The target was an acyl carrier protein phosphodiesterase from Fluviicola, or possibly one domain of it: MNYLGHIYFSNNNPQLAVANLFGDFTKGKKYLEYPEYIQKGVLLHRKIDNYIDHHHAVLELIHLIRPELPKVAPIAIDIYFDHLLAIHWKQYHPQELQFFLTDFYSKVNLSNTPYPSDFKQFIHSLIERNWLSYYPTEEGLYRMCQGVSNKLSFDNALKQGHEVFYRFQNEITSCFHEYMRDANEYLMAPIL

The starting design was a 64-residue minibinder: MDDDDDSLSEEERELFRRLLSRFFGVDEDETVDEDGFDDDDDDDDRYRTFKSLLRLLAFFFFFQ

Modelled complex:
Amino acid sequence: MNYLGHIYFSNNNPQLAVANLFGDFTKGKKYLEYPEYIQKGVLLHRKIDNYIDHHHAVLELIHLIRPELPKVAPIAIDIYFDHLLAIHWKQYHPQELQFFLTDFYSKVNLSNTPYPSDFKQFIHSLIERNWLSYYPTEEGLYRMCQGVSNKLSFDNALKQGHEVFYRFQNEITSCFHEYMRDANEYLMAPIL
Amino acid sequence: MDDDDDSLSEEERELFRRLLSRFFGVDEDETVDEDGFDDDDDDDDRYRTFKSLLRLLAFFFFFQ
Repeated sequence: MNYLGHIYFSNNNPQLAVANLFGDFTKGKKYLEYPEYIQKGVLLHRKIDNYIDHHHAVLELIHLIRPELPKVAPIAIDIYFDHLLAIHWKQYHPQELQFFLTDFYSKVNLSNTPYPSDFKQFIHSLIERNWLSYYPTEEGLYRMCQGVSNKLSFDNALKQGHEVFYRFQNEITSCFHEYMRDANEYLMAPIL
Repeated sequence: MDDDDDSLSEEERELFRRLLSRFFGVDEDETVDEDGFDDDDDDDDRYRTFKSLLRLLAFFFFFQ
């Protein structure tokens, strides 16, 4: 999953969510150089990625769509699942997506944290752009597929990734909900 | 909305260049090779780094 999925699985804890996002910027054992609360977030980030990469329904979906998306099916699924999470947000979280994002942004505090300054600037840019609000939109799906496709050195069908999404919409959506049920059970307890 | 509302500022472009160089060891004009898509390798750090790079690219090239 992408940034929205990682934030979702951060247990409604803004400090944990930022540490989770920092997992993209922390290789190997470098997370051990940071305070324990950041280490927990980096390890959560890796647990989330490892779970989706080995989930049986996700692997079956990769196999199904691979003829349309050779080599790039896993990348497309990461985009698709964050798109679907944003669309179906109320099924998984008690707050509406826009209220959740606004509340999260207001609670991010990077003062007196040991994060690198460029990572802090990245978080501020993500917030200022309100980029995650584009995730439930058709434009958002299209532009994410286009942007990634244009940076690949080889010919790829990710430029048509939004069309593949609609063609397999029932299969992708069914897989997404099955994955989310299992992921909520494995990665976090339900909110009571 | 026009590109001026969506496009990256010069500060954001410089941030992107620093993040790429510092955390991924790549220049902004480099493309991502197909070798990074093999996820059944035992090198979890390599595949994880590749996915992290693609998330960063999805953000910055969204606004280009």

The site was a largely helical surface of the target, where acidic residues (Asp24, Asp49, Asp53, Asp78) and basic ones (Arg129, Arg143, Lys151) lay among aromatic rings (Phe25, Phe122, Trp131). The binder met it with two helices and stretches of acidic loop. None of these binders was made or assayed, so every structure and outcome here is a computed prediction.

In each round, a script mutated the best design so far, called the parent, and the variant was compared with it.

## Round 1

Asp6His/Lys51Gly reduced predicted binding, and the starting design remained the parent. In the binder's opening loop, histidine replaced a salt bridge to the target's Arg143 with a hydrogen bond and packing. In helix 2, glycine gave up the lysine's salt bridges to target Asp53 and Asp78. Either loss of charge pairing could have been responsible, and glycine also tends to destabilize helices.

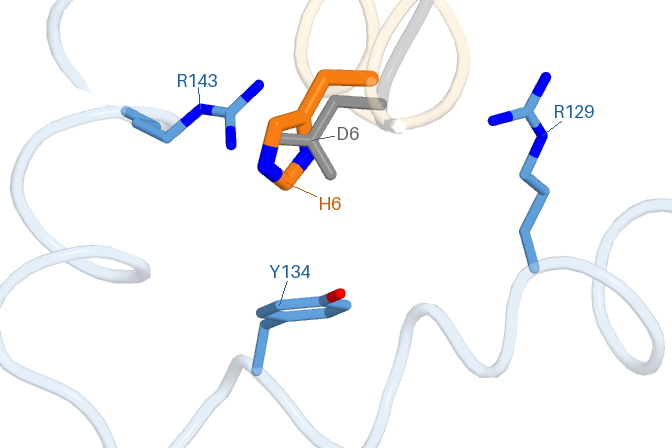
Asp6His near target Arg129, Tyr134 and Arg143, with the old side chain gray, the new one orange and the target's residues blue. These views use one predicted model apiece and draw its polar contacts as dashes; only those that persist from model to model count as bonds in the text.

## Round 2

With Val32Ile/Leu57Tyr/Phe59Tyr, the modelled interaction got stronger, and this variant became the parent. Binder Ile32 preserved the connecting loop's backbone hydrogen bonds to target Lys151 and Ser153, and Tyr57 lay against Lys151 as the leucine had. Tyr59, in helix 2, stayed among the target's Phe122, Leu126 and Trp131 while adding hydrogen bonds to Ser125. A hydroxyl plausibly suited this polar edge of a hydrophobic patch, though its contribution was not isolated.

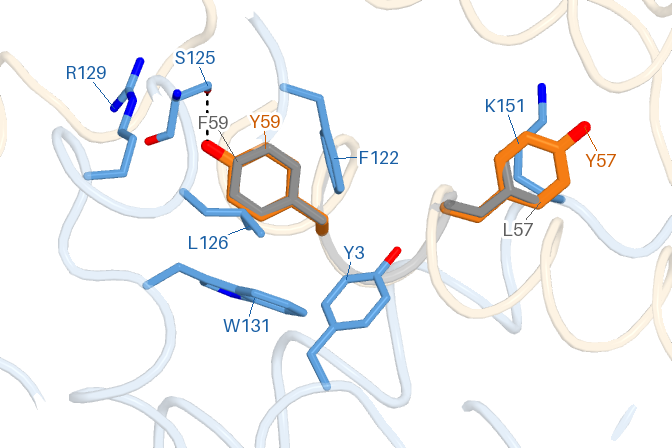
Phe59Tyr and Leu57Tyr with target Phe122, Ser125, Leu126, Trp131 and Lys151.

## Round 3

Glu30Ala/Asp45Glu/Lys51Arg made the design more likely to bind, by the model, and all three mutations were carried forward. Binder Ala30 made a backbone hydrogen bond to target Lys151, and the longer Glu45 reached target Lys27 and the backbone of Gly28. Arg51 retained the salt bridges to Asp53 and Asp78 and also engaged the target's Asp49. Arginine's broad guanidinium group can serve several partners at once, which may have helped in this acidic cluster.

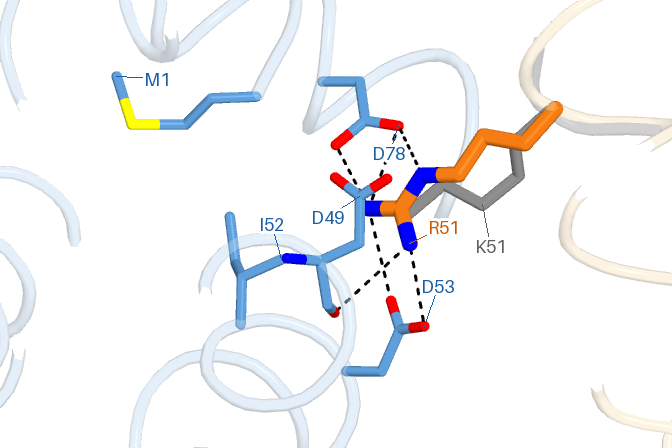
Lys51Arg among target Asp49, Asp53 and Asp78.

## Round 4

Leu8Ala/Arg48Gln/Arg55Leu sharply reduced predicted binding and was set aside. Binder position 8 only grazed the target either way, and Gln48 escaped an unfavorable approach to target Arg46. The likelier cost lay at Arg55, in helix 2, which had formed salt bridges with the target's Asp24 and Asp49 and hydrogen bonds with its Met1, Asn2, His6 and His45. Leucine could only rest against Asn2 and Ile75.

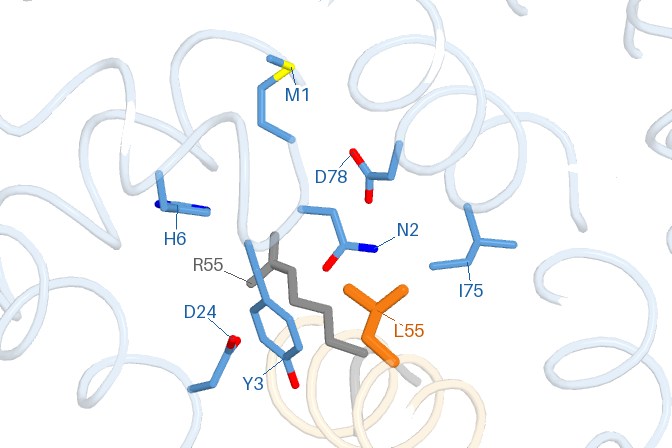
Arg55Leu with target Met1, Asn2, His6, Asp24 and Ile75.

## Round 5

The modelled interaction got much weaker with Arg55Ser/Phe62Glu, so the parent stayed. Serine hydrogen-bonded to target Asn2 but was too short and uncharged to maintain the arginine's network. Binder Phe62, at the end of helix 2, had nestled among target Trp131, Tyr134, Gly140, Arg143 and Met144. Glutamate made little contact there, despite the neighboring arginine, suggesting that this pocket favored nonpolar bulk over a complementary charge.

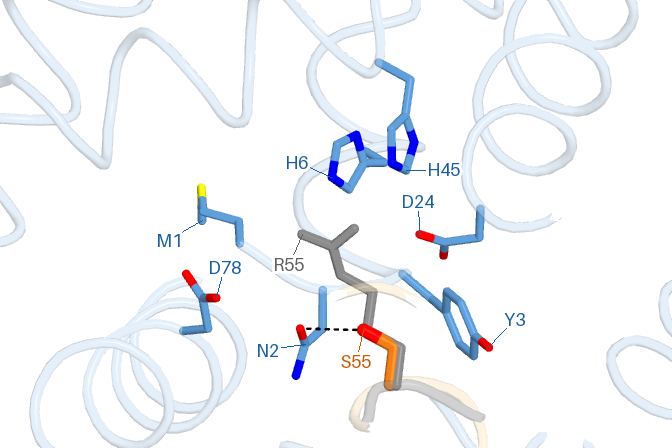
Arg55Ser with target Asn2, Tyr3, Asp24 and His45.

## Round 6

Leu8Met/Phe24Leu/Tyr47Asn was less likely to bind, by the model, and was dropped. Binder positions 8 and 47 had been marginal to the interface and gained nothing. The clearest change came in helix 1, where Phe24 had leaned on the target's Phe25 and leucine lost that contact. The missing ring-to-ring packing may explain the decline.

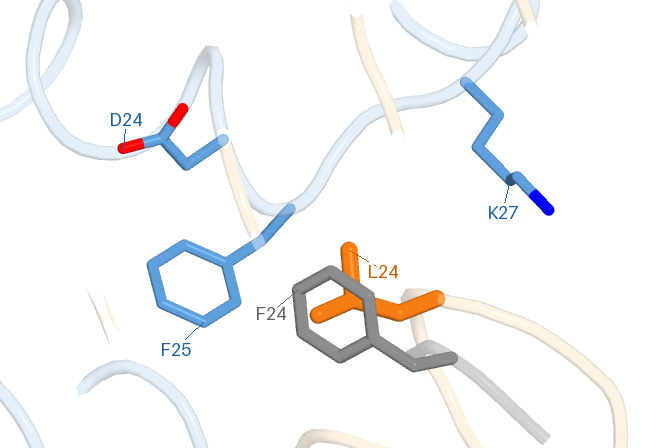
Phe24Leu beside target Asp24, Phe25 and Lys27.

## Round 7

For Ser52Phe/Arg55His/Phe63Ala, predicted binding was greatly reduced, and the parent was kept. The variant could not be placed reliably on the target, so only the old contacts offered clues. Binder Ser52 had hydrogen-bonded to target Asp24, which a bulky phenyl ring could not do. Histidine lacked Arg55's reach and dependable charge, and alanine removed the ring that had covered target Arg129 and Trp131.

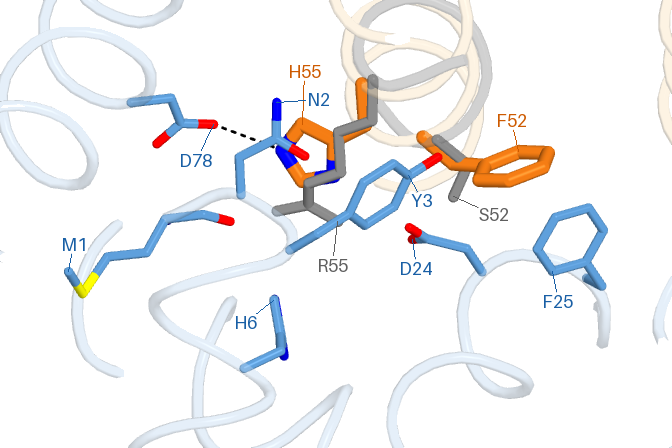
Arg55His and Ser52Phe with target Asn2, Tyr3, Asp24 and Phe25.

## Round 8

Leu19Gln/Glu45Ala/Arg51Thr left the design far less likely to bind, by the model, and was discarded. Again no trustworthy arrangement of the complex emerged. In the parent, Leu19 of helix 1 had sat against target Phe25, Asp118 and Phe122, a mostly nonpolar setting ill suited to an amide. Alanine shortened the side chain that had reached target Gly28, while threonine removed the charge facing Asp53 and Asp78.

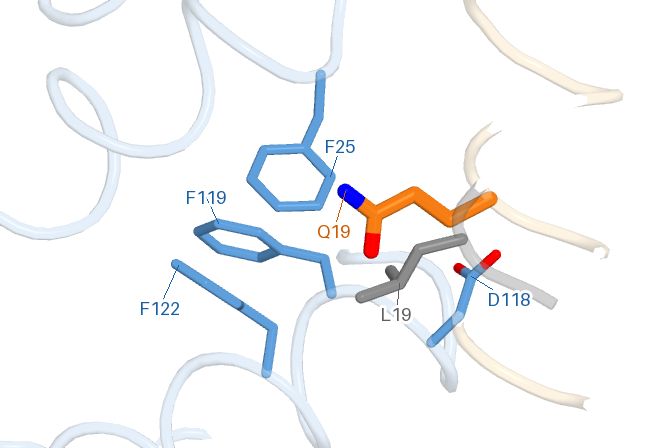
Leu19Gln with target Phe25, Asp118, Phe119 and Phe122.

## Round 9

Phe23Tyr/Arg51Asn/Phe63Ile weakened the modelled interaction considerably and was not retained. Binder Tyr23 stayed on target Phe25 and traded contact with Pro116 for a hydrogen bond to Asp118. Asn51, however, scarcely reached the target's Asp53 and Asp78, and Ile63 lost Trp131. Those losses apparently outweighed anything the new hydrogen bond offered.

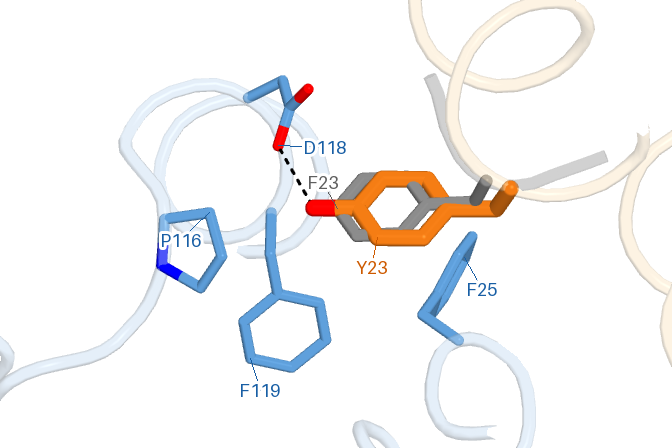
Phe23Tyr near target Phe25, Pro116 and Asp118.

## Round 10

Predicted binding fell steeply with Leu19Lys/Phe62Glu, leaving the parent in place. The position of the binder was too uncertain for new contacts to be read. Both mutations put charges where hydrophobic side chains had been, one against target Phe25 and Phe122, the other against Trp131 and Met144. The cost of stripping water from charged groups probably counted against them, even with opposite charges nearby.

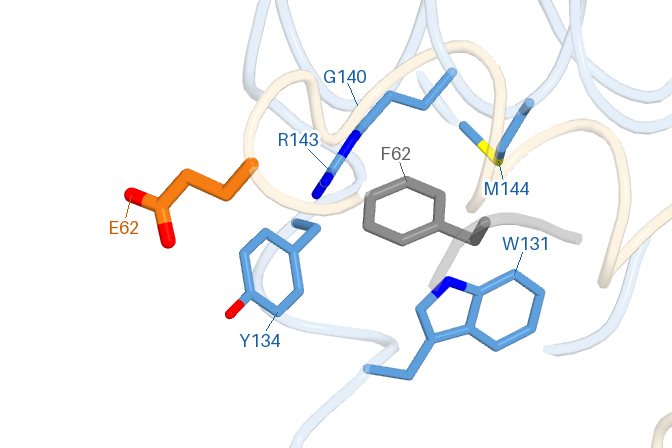
Phe62Glu, laid onto the parent's pose, among target Trp131, Tyr134, Arg143 and Met144.

## Round 11

Glu12Tyr/Ser52Lys/Phe63Glu gave a weaker modelled interaction and was not adopted. Binder Tyr12 surrendered a salt bridge to target Arg129 but hydrogen-bonded to Glu128, while Glu63 paired with Arg129 and hydrogen-bonded to Trp131. Lys52 exchanged the serine's hydrogen bonds to target Asp24 for bonds to the nearby backbone. With so much gained as well as lost, the contacts did not clearly explain the result.

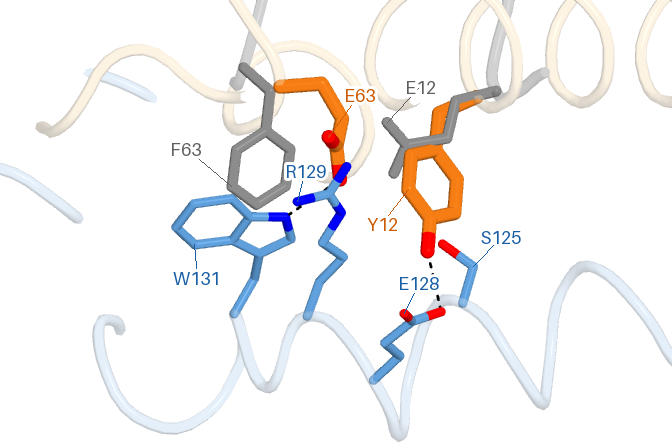
Phe63Glu and Glu12Tyr around target Ser125, Glu128, Arg129 and Trp131.

## Round 12

Phe23Val/Glu45Asn/Tyr57Trp left predicted binding essentially unchanged, and the parent was retained. Binder Val23 still touched target Phe25, though no longer Pro116, and Trp57 took over the tyrosine's place on Lys151. Asn45 lost its hold on target Lys27 and Gly28. These positions seemed fairly tolerant, unless a gain at one masked a loss at another.

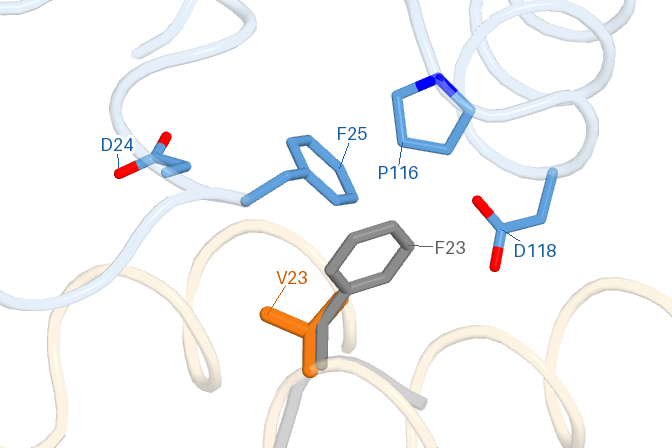
Phe23Val near target Phe25, Pro116 and Asp118.

## Round 13

Ser7Pro/Asp33Pro improved predicted binding, and the variant became the new parent. Binder Pro7 kept the backbone hydrogen bond to target Arg129, while Pro33 gave up a hydrogen bond to Ser153. The salt bridge to target Arg143 passed from binder Asp6 to Asp5, and Phe63 picked up target Tyr134. These exchanges did not obviously account for the gain, but proline restricts backbone motion and may have steadied the loops in their bound shape.

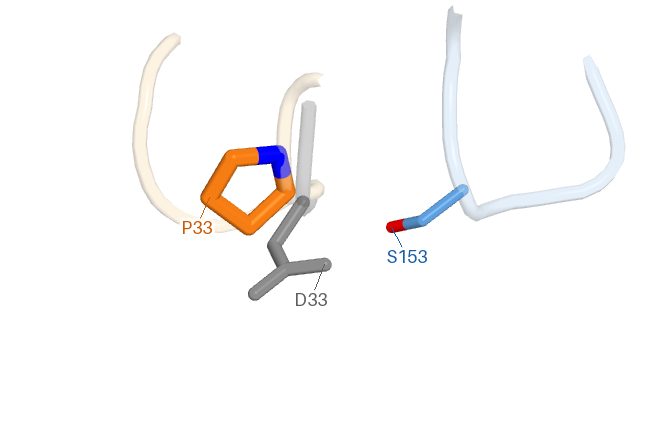
Asp33Pro beside target Ser153.

## Round 14

Glu34Gln/Arg51Glu was much less likely to bind, by the model, and went no further. Binder Gln34 lay against target Lys71 and Phe154 just as the glutamate had. Glu51, by contrast, placed a negative charge beside the target's Asp53 and Asp78. Turning attraction into repulsion was the probable cause, consistent with the decline in every earlier variant that removed this positive charge.

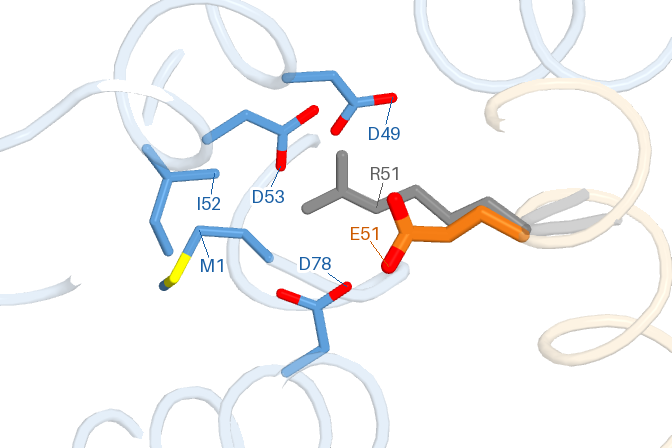
Arg51Glu facing target Asp49, Asp53 and Asp78.

## Round 15

With Phe24Ile/Ala30Trp/Phe62Leu, the modelled interaction got far weaker, and the parent stood. Binder Ile24 lost target Phe25, and Trp30 found no stable partner. Leu62 reached target Trp131 and Arg143 but no longer Tyr134, Gly140 or Met144, hinting that the pocket needed a ring's size and shape as well as hydrophobicity. The binder also shifted on the target, which made individual effects harder to separate.

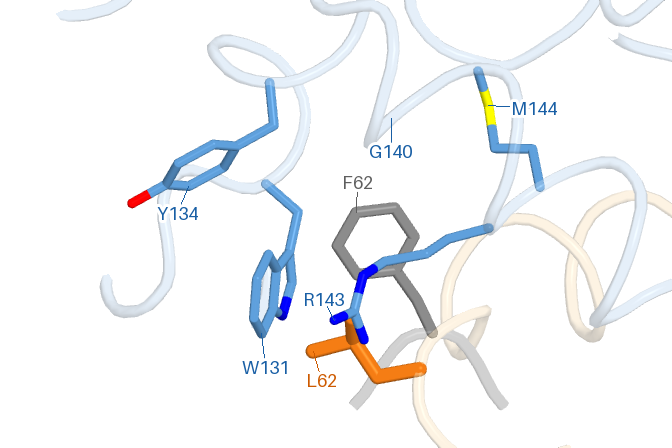
Phe62Leu among target Trp131, Tyr134, Gly140, Arg143 and Met144.

## Round 16

Arg22Lys/Tyr47Leu/Leu56Asn markedly reduced predicted binding and was rejected. Binder Lys22 preserved the salt bridge to target Asp118, and position 47 had been peripheral. Leu56, in helix 2, had spanned the target's Phe25 and Phe122, whereas asparagine touched only Phe25. A polar amide in this aromatic patch was the most plausible source of the loss.

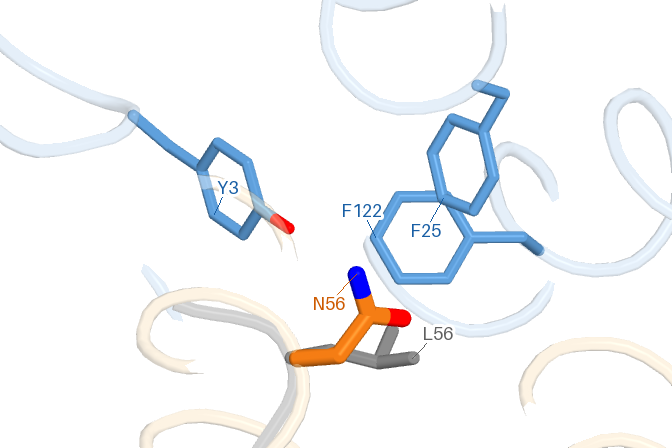
Leu56Asn with target Tyr3, Phe25 and Phe122.

## Round 17

Leu54Thr/Arg55Met/Phe63Ile made binding far less likely, by the model, so the parent was unchanged. Binder Thr54 maintained contact with target Ile75 and Val148, while Ile63 kept Trp131 but lost Arg129 and Tyr134. Met55 was long enough to lie along target Asn2 and Tyr3, yet made none of the arginine's salt bridges or hydrogen bonds. Length alone appeared insufficient there.

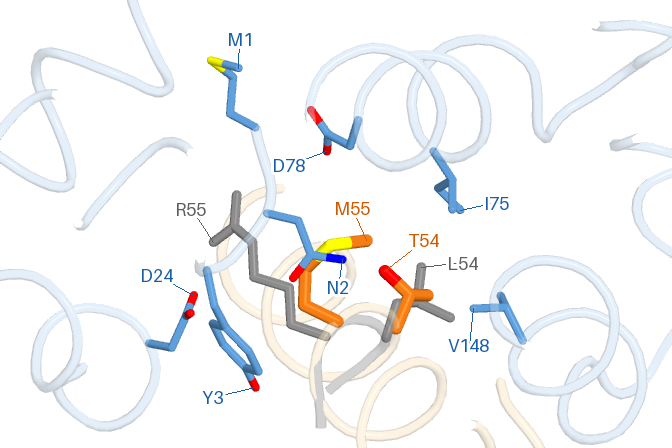
Arg55Met and Leu54Thr with target Asn2, Tyr3, Asp24, Ile75 and Val148.

## Round 18

Asp38Glu/Leu56Arg/Tyr57Leu greatly weakened the modelled interaction and was not carried forward. Binder Glu38 lost the salt bridge to target Lys71, while Leu57 still lay on Lys151. Arg56 met the target's Asp24 and Phe25 but left Phe122, and the binder moved, breaking its opening loop's links to Arg129 and Arg143. As with asparagine, a polar replacement for Leu56 seemed poorly accommodated.

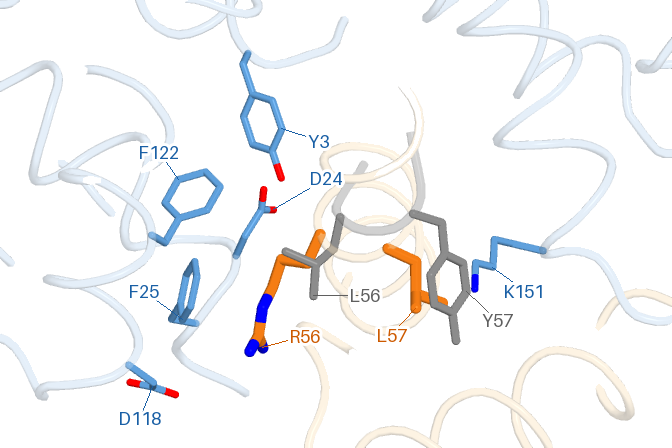
Leu56Arg and Tyr57Leu with target Asp24, Phe25, Phe122 and Lys151.

## The best design

The best design came from round 13 and carried Ser7Pro/Glu30Ala/Val32Ile/Asp33Pro/Asp45Glu/Lys51Arg/Leu57Tyr/Phe59Tyr. By the model, it was far more likely to bind than the starting design, and its interface was predicted with confidence.

Its sequence was: MDDDDDPLSEEERELFRRLLSRFFGVDEDATIPEDGFDDDDDDDERYRTFRSLLRLYAYFFFFQ

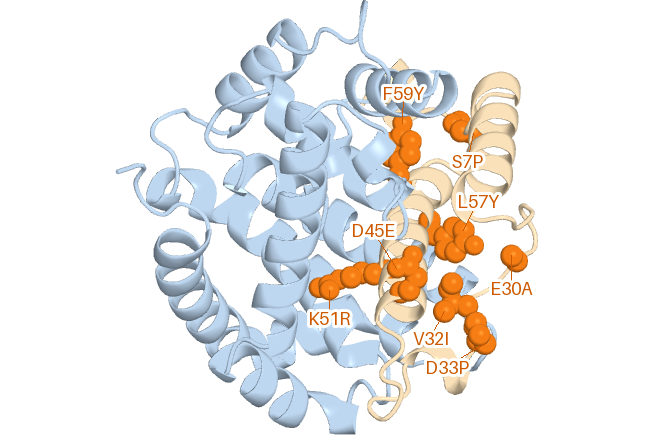
The whole final complex, with the target pale blue, the binder pale orange and the side chains that differ from the start as orange spheres.

## What this target wants

Because mutations always came in groups, the lessons for single positions remain inferences. The predictions favored positive charge from helix 2 against the target's acidic cluster, with binder Arg51 facing Asp53 and Asp78, and Arg55 bridging Asp24 and Asp49. Between them, a small hydrogen-bonding serine at position 52 suited target Asp24.

They also favored nonpolar cover for the target's aromatic rings: binder Leu19, Phe24 and Leu56 on the Phe25 and Phe122 patch, and Phe62 and Phe63 around Trp131. Tyrosine at binder position 59 combined such packing with hydrogen bonds to target Ser125. The favored loops kept their backbone bonds to target Arg129, Lys151 and Ser153 and had prolines at positions 7 and 33, while binder positions 23, 45 and 57 appeared more forgiving.

The changes to avoid, according to these predictions, were neutral or acidic residues at binder position 51, replacement of Arg55, polar or charged side chains at 19, 56 or 62, and loss of the aromatic rings at 24, 62 or 63.